A nanobody against TsaE, one change at a time

The target, the tRNA threonylcarbamoyladenosine biosynthesis protein TsaE from Gammaproteobacteria: MKKYLPSTEATEQFGAALWTLLPEKGVIFLQGDLGMGKTTLVRGFLRASGFKGAVKSPTFTLVEEYTLGERKIFHFDLYRLNDPEELEWIGIRDYFEQNCLCFIEWAERGTGFLPQPELIISLTAEGLGRNIRFNTVSHD

The starting binder, a nanobody (VHH) of 115 residues: QVQLVESGGGLVQAGGSLRLSCAASGFSDDLAILAWYRQAPGKEREWVAAILSSLSLTKYADSVKGRFTISRDNAKNTVYLQMNSLKPEDTAVYYCYVYETDNYWGQGTQVTVSA

Folding the sequences together gives this model.
């Protein structure tokens, strides 16, 4: 299933609307090429949740942390990951054990070291806009 | 053009039930996010429940869990809020909300719960 988002503003607004529906804890994979709006979607989500600080792409930092009361949101970008085993050295499993929602960009770079996601969100170009697509992951 | 028309509000005694309806027109997007919000006098508008039916996603505010149920009839493009075990603190104007490509709000329907 897919939806057309005609602008960056539409992508951000859709992220804000998802705030009411995404789980409080779990892992969400964000797929799409560089510049497809993955961080824009997360920014919309964070703004709707009440976060007021800067929302930055984690491409160079690997992870950005956002605290919302007793809840945490982590935003990972694995684009620059050289070896999936590096995830063990940074203690990534400790992040997944917390009461948190994790967004992971470029999750394929971490194959073998990531949990099964609750949801996979994909962004692709179409004309001047983006198509967003959702894939649910089967679970018992 | 997206249009939202709420109905079903009214006066009810505590412990009673009401069903709100929101007839949505002007879109057919299966990934539309639909929600109910409410605003009590002197308070800010607060989220109550949301649905994205194509992904079987529903979520409720803690204050209404177990008492309220959101649902959507895709054939009629209508979203419902079944409100049971109503309390005086549920008194508010209830607004239908849809995100399709932009944000759209209904004009609201008054729900009043008497002690």
């Amino acid at each position: 299933m897919k939806k057309y988002l005609p602008s960056t503003e539409a992508t951000e607004q859709f992220g804000a609307a998802l705030w009411t529906l995404l789980p409080e804890k779990g892992v969400i994979f964000l797929q799409g090429d560089l510049g497809m709006g993955k961080t824009t979607l997360v920014r919309g989500f964070l703004r709707a949740s009440g976060f007021k600080g800067a929302v930055k792409s984690p491409t160079f930092t690997l992870v950005e942390e956002y605290t919302l009361g007793e809840r945490k949101i982590f935003h990972f970008d694995l684009y620059r990951l050289n070896d999936p085993e590096e995830l063990e050295w940074i203690g990534i499993r400790d992040y997944f054990e917390q009461n948190c929602l994790c967004f992971i960009e470029w999750a394929e770079r971490g194959t073998g070291f990531l949990p099964q996601p609750e949801l996979i969100i994909s962004l692709t170009a179409e004309g001047l806009g983006r198509n967003i697509r959702f894939n649910t992951v089967s679970h018992d | 053009q997206v249009q939202l028309v709420e109905s079903g509000g009214g006066l009810v005694q505590a412990g009673g039930s009401l069903r709100l309806s929101c007839a949505a027109s002007g879109f057919s997007d299966d990934l539309a996010i639909l929600a109910w919000y409410r605003q009590a006098p002197g308070k800010e508008r607060e989220w109550v429940a949301a649905i994205l039916s194509s992904l079987s996603l529903t979520k409720y505010a803690d204050s209404v869990k177990g008492r309220f149920t959101i649902s959507r009839d895709n054939a009629k493009n209508t979203v419902y809020l079944q409100m049971n075990s109503l309390k005086p603190e549920d008194t508010a104007v209830y607004y239908c909300y849809v995100y399709e490509t932009d944000n759209y709000w209904g004009q609201g329907t008054q729900v009043t719960v008497s002690a």

The site lay near the target's N-terminus, where a helix carrying A10, Q13, F14, A17, T20 and L21 sat beside strands carrying K3, L5 and F134. In the starting design, the binder's CDR1 reached across from the target's M1, K2 and K3 to the helix, CDR2 covered the helix end and touched M1 and F134, and CDR3 lay against K3, P6 and the earlier helical turns. Residues are numbered sequentially along each chain, not by an antibody scheme.

Every structure and every effect on binding described here was computed, and none was measured. Each step was made on the best design up to that point, called the template, and was compared with it.

1. Y99F, in CDR3, made the binder bind far better in the prediction. The tyrosine had rested against the target's K3, Q13, F14 and A17 and had hydrogen-bonded to the backbone of A10. Phenylalanine gave up that bond, stayed on Q13, F14 and A17, and reached L5, while the binder's K59 gained a hydrogen bond to the backbone of the target's W19. The hydroxyl probably cost more to bury in this largely apolar pocket than its hydrogen bond repaid. The variant became the template.

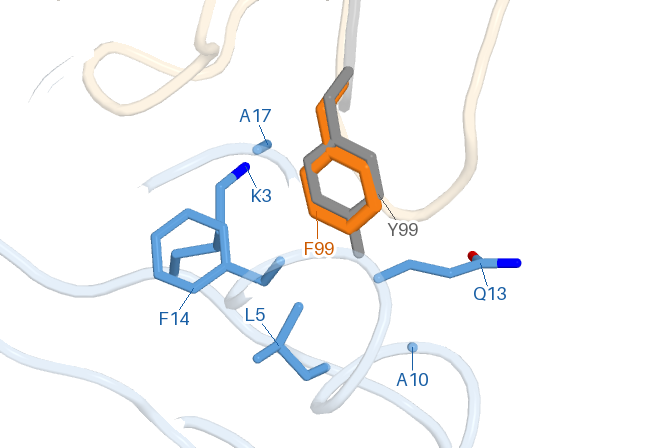
Y99F among the target's K3, L5, A10, Q13, F14 and A17, with the old side chain in gray, the new one in orange and target residues in blue. In every panel, a dashed line is a polar contact in that particular model; some don't hold up in repeat predictions, and the text doesn't count them.

2. With T101D applied in CDR3, predicted binding was enhanced. The aspartate lay against the target's P6 just as the threonine had, and the new contact appeared next door, a hydrogen bond from the binder's D102 to the target's Q13. The change may therefore have worked by adjusting how the loop sat. D101 was carried forward with F99.

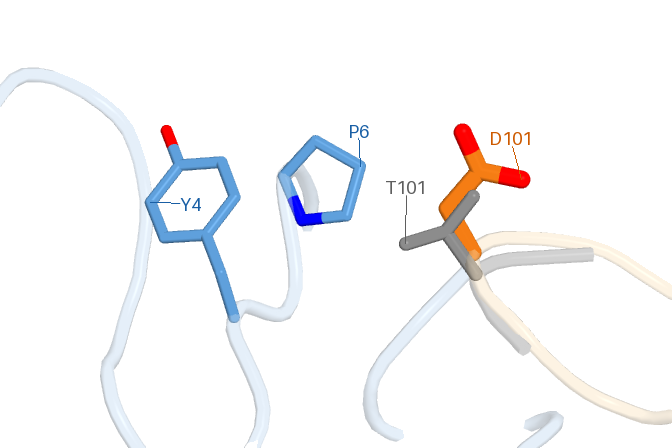
T101D beside the target's Y4 and P6.

3. The F99Y mutation severely compromised predicted affinity. In this template the phenylalanine was enclosed by the target's K3, L5, A10, Q13, F14 and A17, and with the hydroxyl restored the binder could not be placed reliably. That agreed with step 1 and again suggested a pocket unsuited to a polar ring tip. F99 was retained.

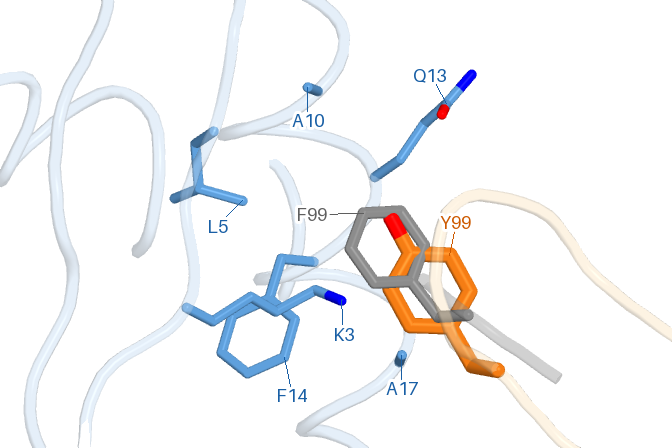
F99Y with the target's K3, L5, A10, Q13, F14 and A17.

4. Taken alone, the D30V variant, altered in CDR1, was expected to bind far less tightly than the template. The aspartate had only grazed the target's M1, K2 and K3, and the valine settled against M1. Farther off, the binder's F99 lost touch with K3, and the hydrogen bond from D102 to the target's Q13 disappeared. The local contacts hardly explained so large a drop, although a negative charge near the target's lysines, or an influence on loop shape, could have mattered. The aspartate stayed.

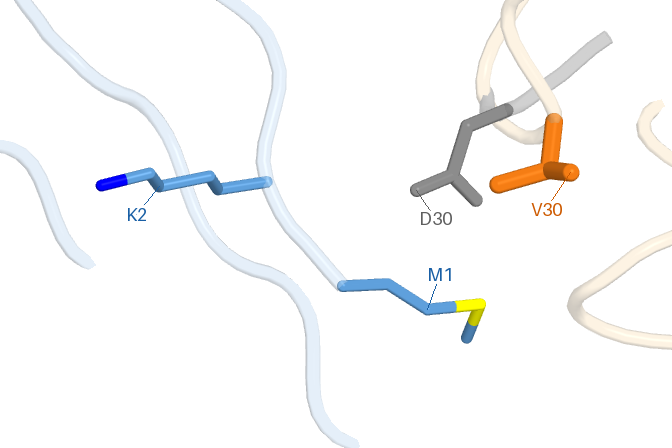
D30V next to the target's M1 and K2.

5. The change L55D was made in CDR2, and the predicted outcome for binding was a decline. The leucine had covered the target's M1, F134 and T136, whereas the aspartate made no lasting contact. A short, charged side chain was presumably a poor partner for that mostly apolar patch. The binder's D29 formed a salt bridge with the target's K3, and its L31 reached F14, but these gains did not make up the difference. The template kept L55.

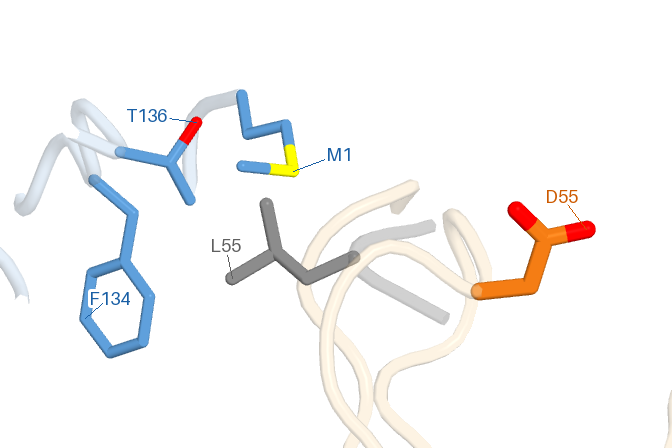
L55D opposite the target's M1, F134 and T136.

6. Relative to the template, F99W was predicted to make a far poorer binder. Where phenylalanine had fitted between the target's K3 and L5 and the helix face from A10 to A17, tryptophan yielded no dependable model of the complex. The indole is larger and carries a polar NH, and either feature could have been unwelcome in a pocket that had also disfavored tyrosine. The change was dropped.

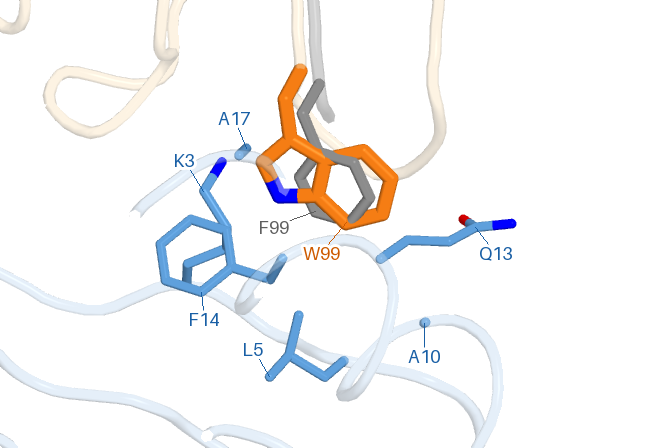
F99W with the target's K3, L5, A10, Q13, F14 and A17.

7. L31V and I33M in CDR1, together with L52Q in CDR2, made modelled binding far worse. In the template, L31 had lain on the target's M1, K2, K3 and F134, I33 on F14, A17, L18 and L21, and L52 on L21. The variant had no trustworthy placement on the target. One hydrophobic contact residue had been shortened, another lengthened and a third made polar, so this step could not assign the blame. None of the changes was kept.

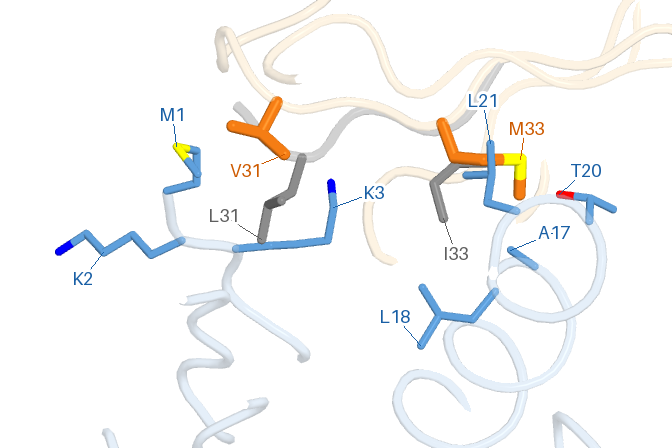
L31V and I33M near the target's M1, K2, K3, A17, L18, T20 and L21, with the variant superimposed on the earlier design's pose.

8. With only I33M applied, predicted binding was greatly reduced. The isoleucine's seat on the target's F14, A17, L18 and L21 gave way to an uncertain binding geometry. Methionine is also hydrophobic, so the likely trouble was shape, with a longer, flexible chain replacing a compact, branched one close against the helix. This change could have sufficed for the loss in step 7, though that did not clear its companions. The template was unchanged.

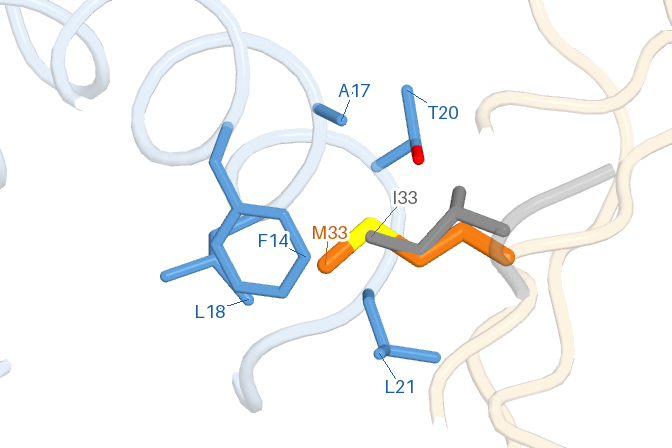
I33M facing the target's F14, A17, L18, T20 and L21.

9. The L52N mutation, in CDR2, heavily compromised computed affinity. Asparagine still touched the target's L21, as leucine had, and a salt bridge appeared between the binder's K65 and the target's E24. Keeping the contact was evidently not enough, probably because an amide pressed against a leucine loses water without finding a hydrogen-bond partner. The change was not adopted.

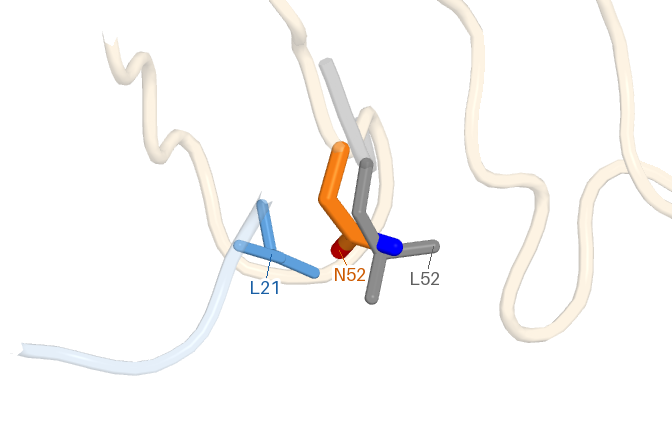
L52N against the target's L21.

10. A variant combining L31F and A32Y in CDR1 with L57R in CDR2 was expected to bind far less tightly than the template. L31 had been well seated on the target's M1, K2, K3 and F134, while A32 had only brushed K3 and L57 had only brushed L21. No convincing complex emerged for the variant. The added rings may have crowded CDR1, or the arginine may have been ill suited to an apolar neighbor, but the effects could not be separated. All were discarded.

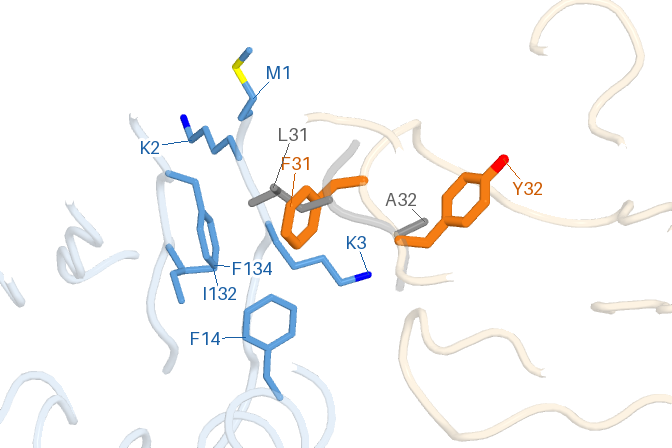
L31F and A32Y with the target's M1, K2, K3, F14, I132 and F134.

11. The change K59L was made in CDR2, and the result was a steep decline in predicted binding. The lysine had lain along the target's T20 and L21 and hydrogen-bonded to the backbone of W19 and L22. With leucine there, the binder's position became unreliable. The end of a helix exposes backbone carbonyls that a lysine amino group can satisfy, and leucine could offer only the apolar part of that interaction. K59 remained.

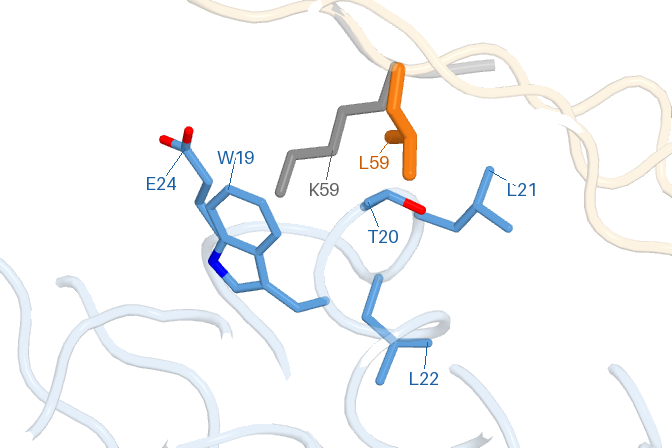
K59L near the target's W19, T20, L21, L22 and E24, with the variant overlaid on the earlier design's pose.

12. Relative to the template, I33V, L52M and D102T, one in each CDR, together made a better predicted binder. Valine held the target's A17 and L21 but let go of F14 and L18, while methionine kept L21 and extended to F14. Threonine preserved the hydrogen bond to Q13. Elsewhere, the binder's D29 made a salt bridge to the target's K3 and its L57 closed onto L21, while F99 lost contact with K3 and D101 with P6. The longer residue at 52 may have filled space freed by the shorter one at 33, but no single change could be credited. All three entered the template.

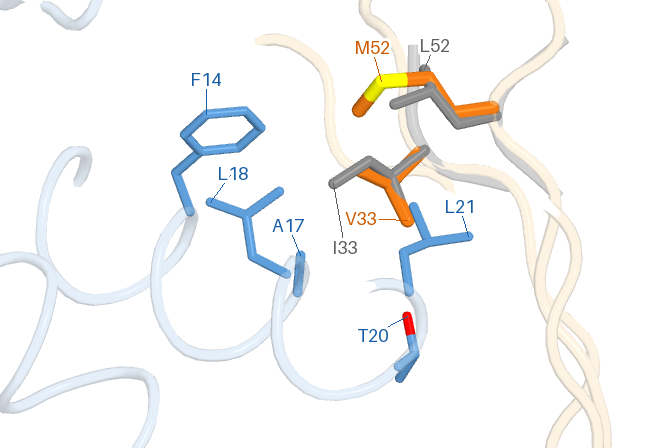
I33V and L52M along the target's F14, A17, L18, T20 and L21.

13. F99W, tried on this new template, made the binder bind far worse in the model. This time the tryptophan could be placed, and it added the target's K3 and A10 to the L5, Q13, F14 and A17 touched by phenylalanine. In CDR2, K59 reached the target's E24, but L55 came off M1 and L57 came off L21. The bigger ring may have shifted the whole binder, gaining local contacts at the expense of overall fit. Phenylalanine was kept.

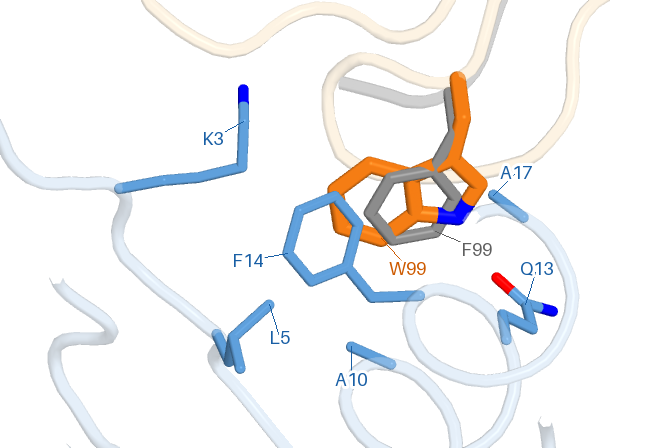
F99W in the updated template, with the target's K3, L5, A10, Q13, F14 and A17.

14. With L31S and V33L applied in CDR1 and N103Q in CDR3, predicted binding was reduced. Serine kept the backbone hydrogen bond to the target's K3 and the contact with M1, but lost the packing on K2, K3 and F134. Leucine at 33 touched A17 and L21 as valine had, and glutamine only skimmed Q13, where asparagine had rested. The binder's F99 regained K3, but the D29 salt bridge went, as did the contacts of L55 with M1 and L57 with L21. Lost packing at 31 was a plausible cause, though it was not isolated, and the template stood.

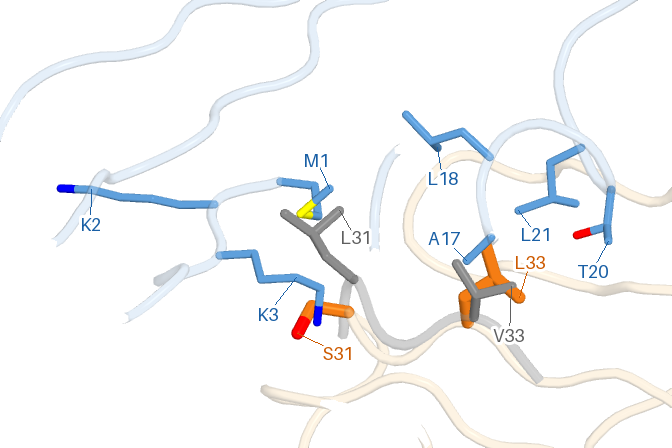
L31S and V33L with the target's M1, K2, K3, A17, L18, T20 and L21.

15. The L31P mutation compromised predicted affinity. Proline scarcely reached the target's K3, giving up leucine's packing on M1, K2, K3 and F134 along with its backbone hydrogen bond, consistent with proline's short reach and missing amide hydrogen. The binder's neighboring residues rearranged: D30 took up a backbone bond to K3, A32 met F14, and M52 moved from F14 to M1. The D29 salt bridge and the contact of L55 with M1 were lost. L31 stayed in place.

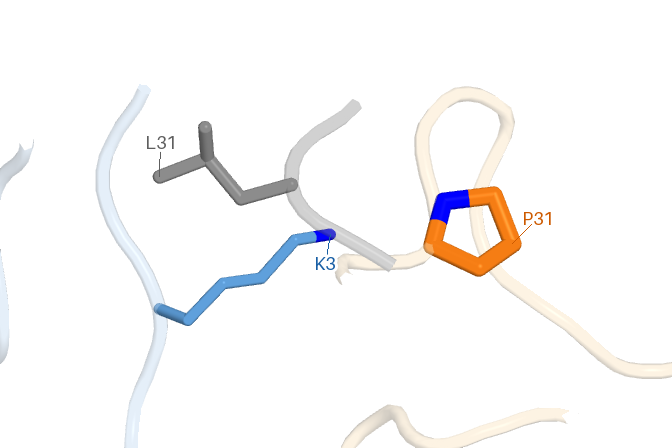
L31P beside the target's K3, with the old binder superimposed on the new pose.

16. Taken alone, the T58D variant, altered in CDR2, was expected to bind about as tightly as the template. Threonine and aspartate both made only glancing contact with the target's L21, and although the binder's L55 slipped off M1, the outcome hardly moved. The position seemed peripheral enough to tolerate a charge. With nothing gained, T58 was retained.

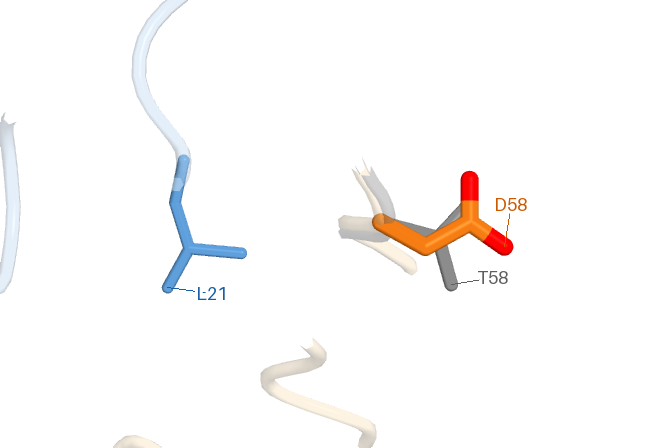
T58D near the target's L21.

The best design was the one from step 12, carrying I33V, L52M, Y99F, T101D and D102T. It was predicted to bind far better than the start, and its interface was modelled with confidence.

Its sequence: QVQLVESGGGLVQAGGSLRLSCAASGFSDDLAVLAWYRQAPGKEREWVAAIMSSLSLTKYADSVKGRFTISRDNAKNTVYLQMNSLKPEDTAVYYCYVFEDTNYWGQGTQVTVSA

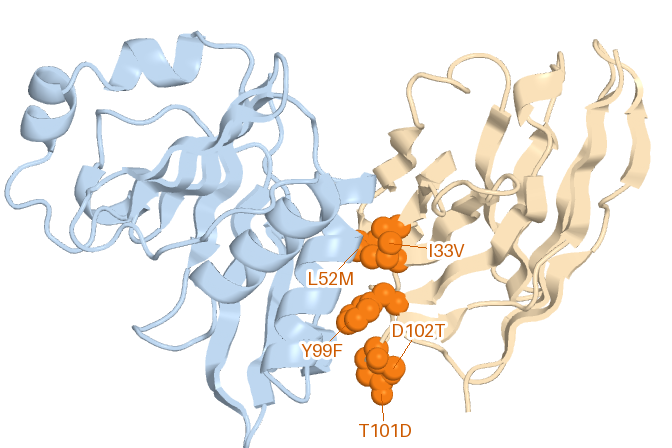
The whole final complex, with the target in pale blue, the binder in pale orange and the side chains that differ from the start as orange spheres.

For this target, the predictions favored a closely fitted hydrophobic surface over the helix and adjoining strands. The clearest preference was for phenylalanine at binder position 99, against the target's L5, Q13, F14 and A17. Position 33 suited a compact, branched residue over A17 and L21, and position 52 an apolar one on L21, with valine and methionine appearing together in the best design. Leucines at 31 and 55 covered the target's M1 and F134.

Around that core, the predictions favored polar groups with definite partners, above all the binder's K59 at the backbone of the target's W19 and L22. In the best design, D29 and the backbones of L31 and E100 also held the target's K3, and T102 bonded to Q13. Aspartate was preferred to valine at 30 and to threonine at 101, although direct contacts explained neither well. The changes to avoid, by these predictions, were tyrosine or tryptophan at 99, methionine at 33, proline at 31, leucine at 59, and polar replacements at 52 or 55. Extra contacts did not by themselves bring better predicted binding when the side chain's size or polarity was mismatched to its surroundings.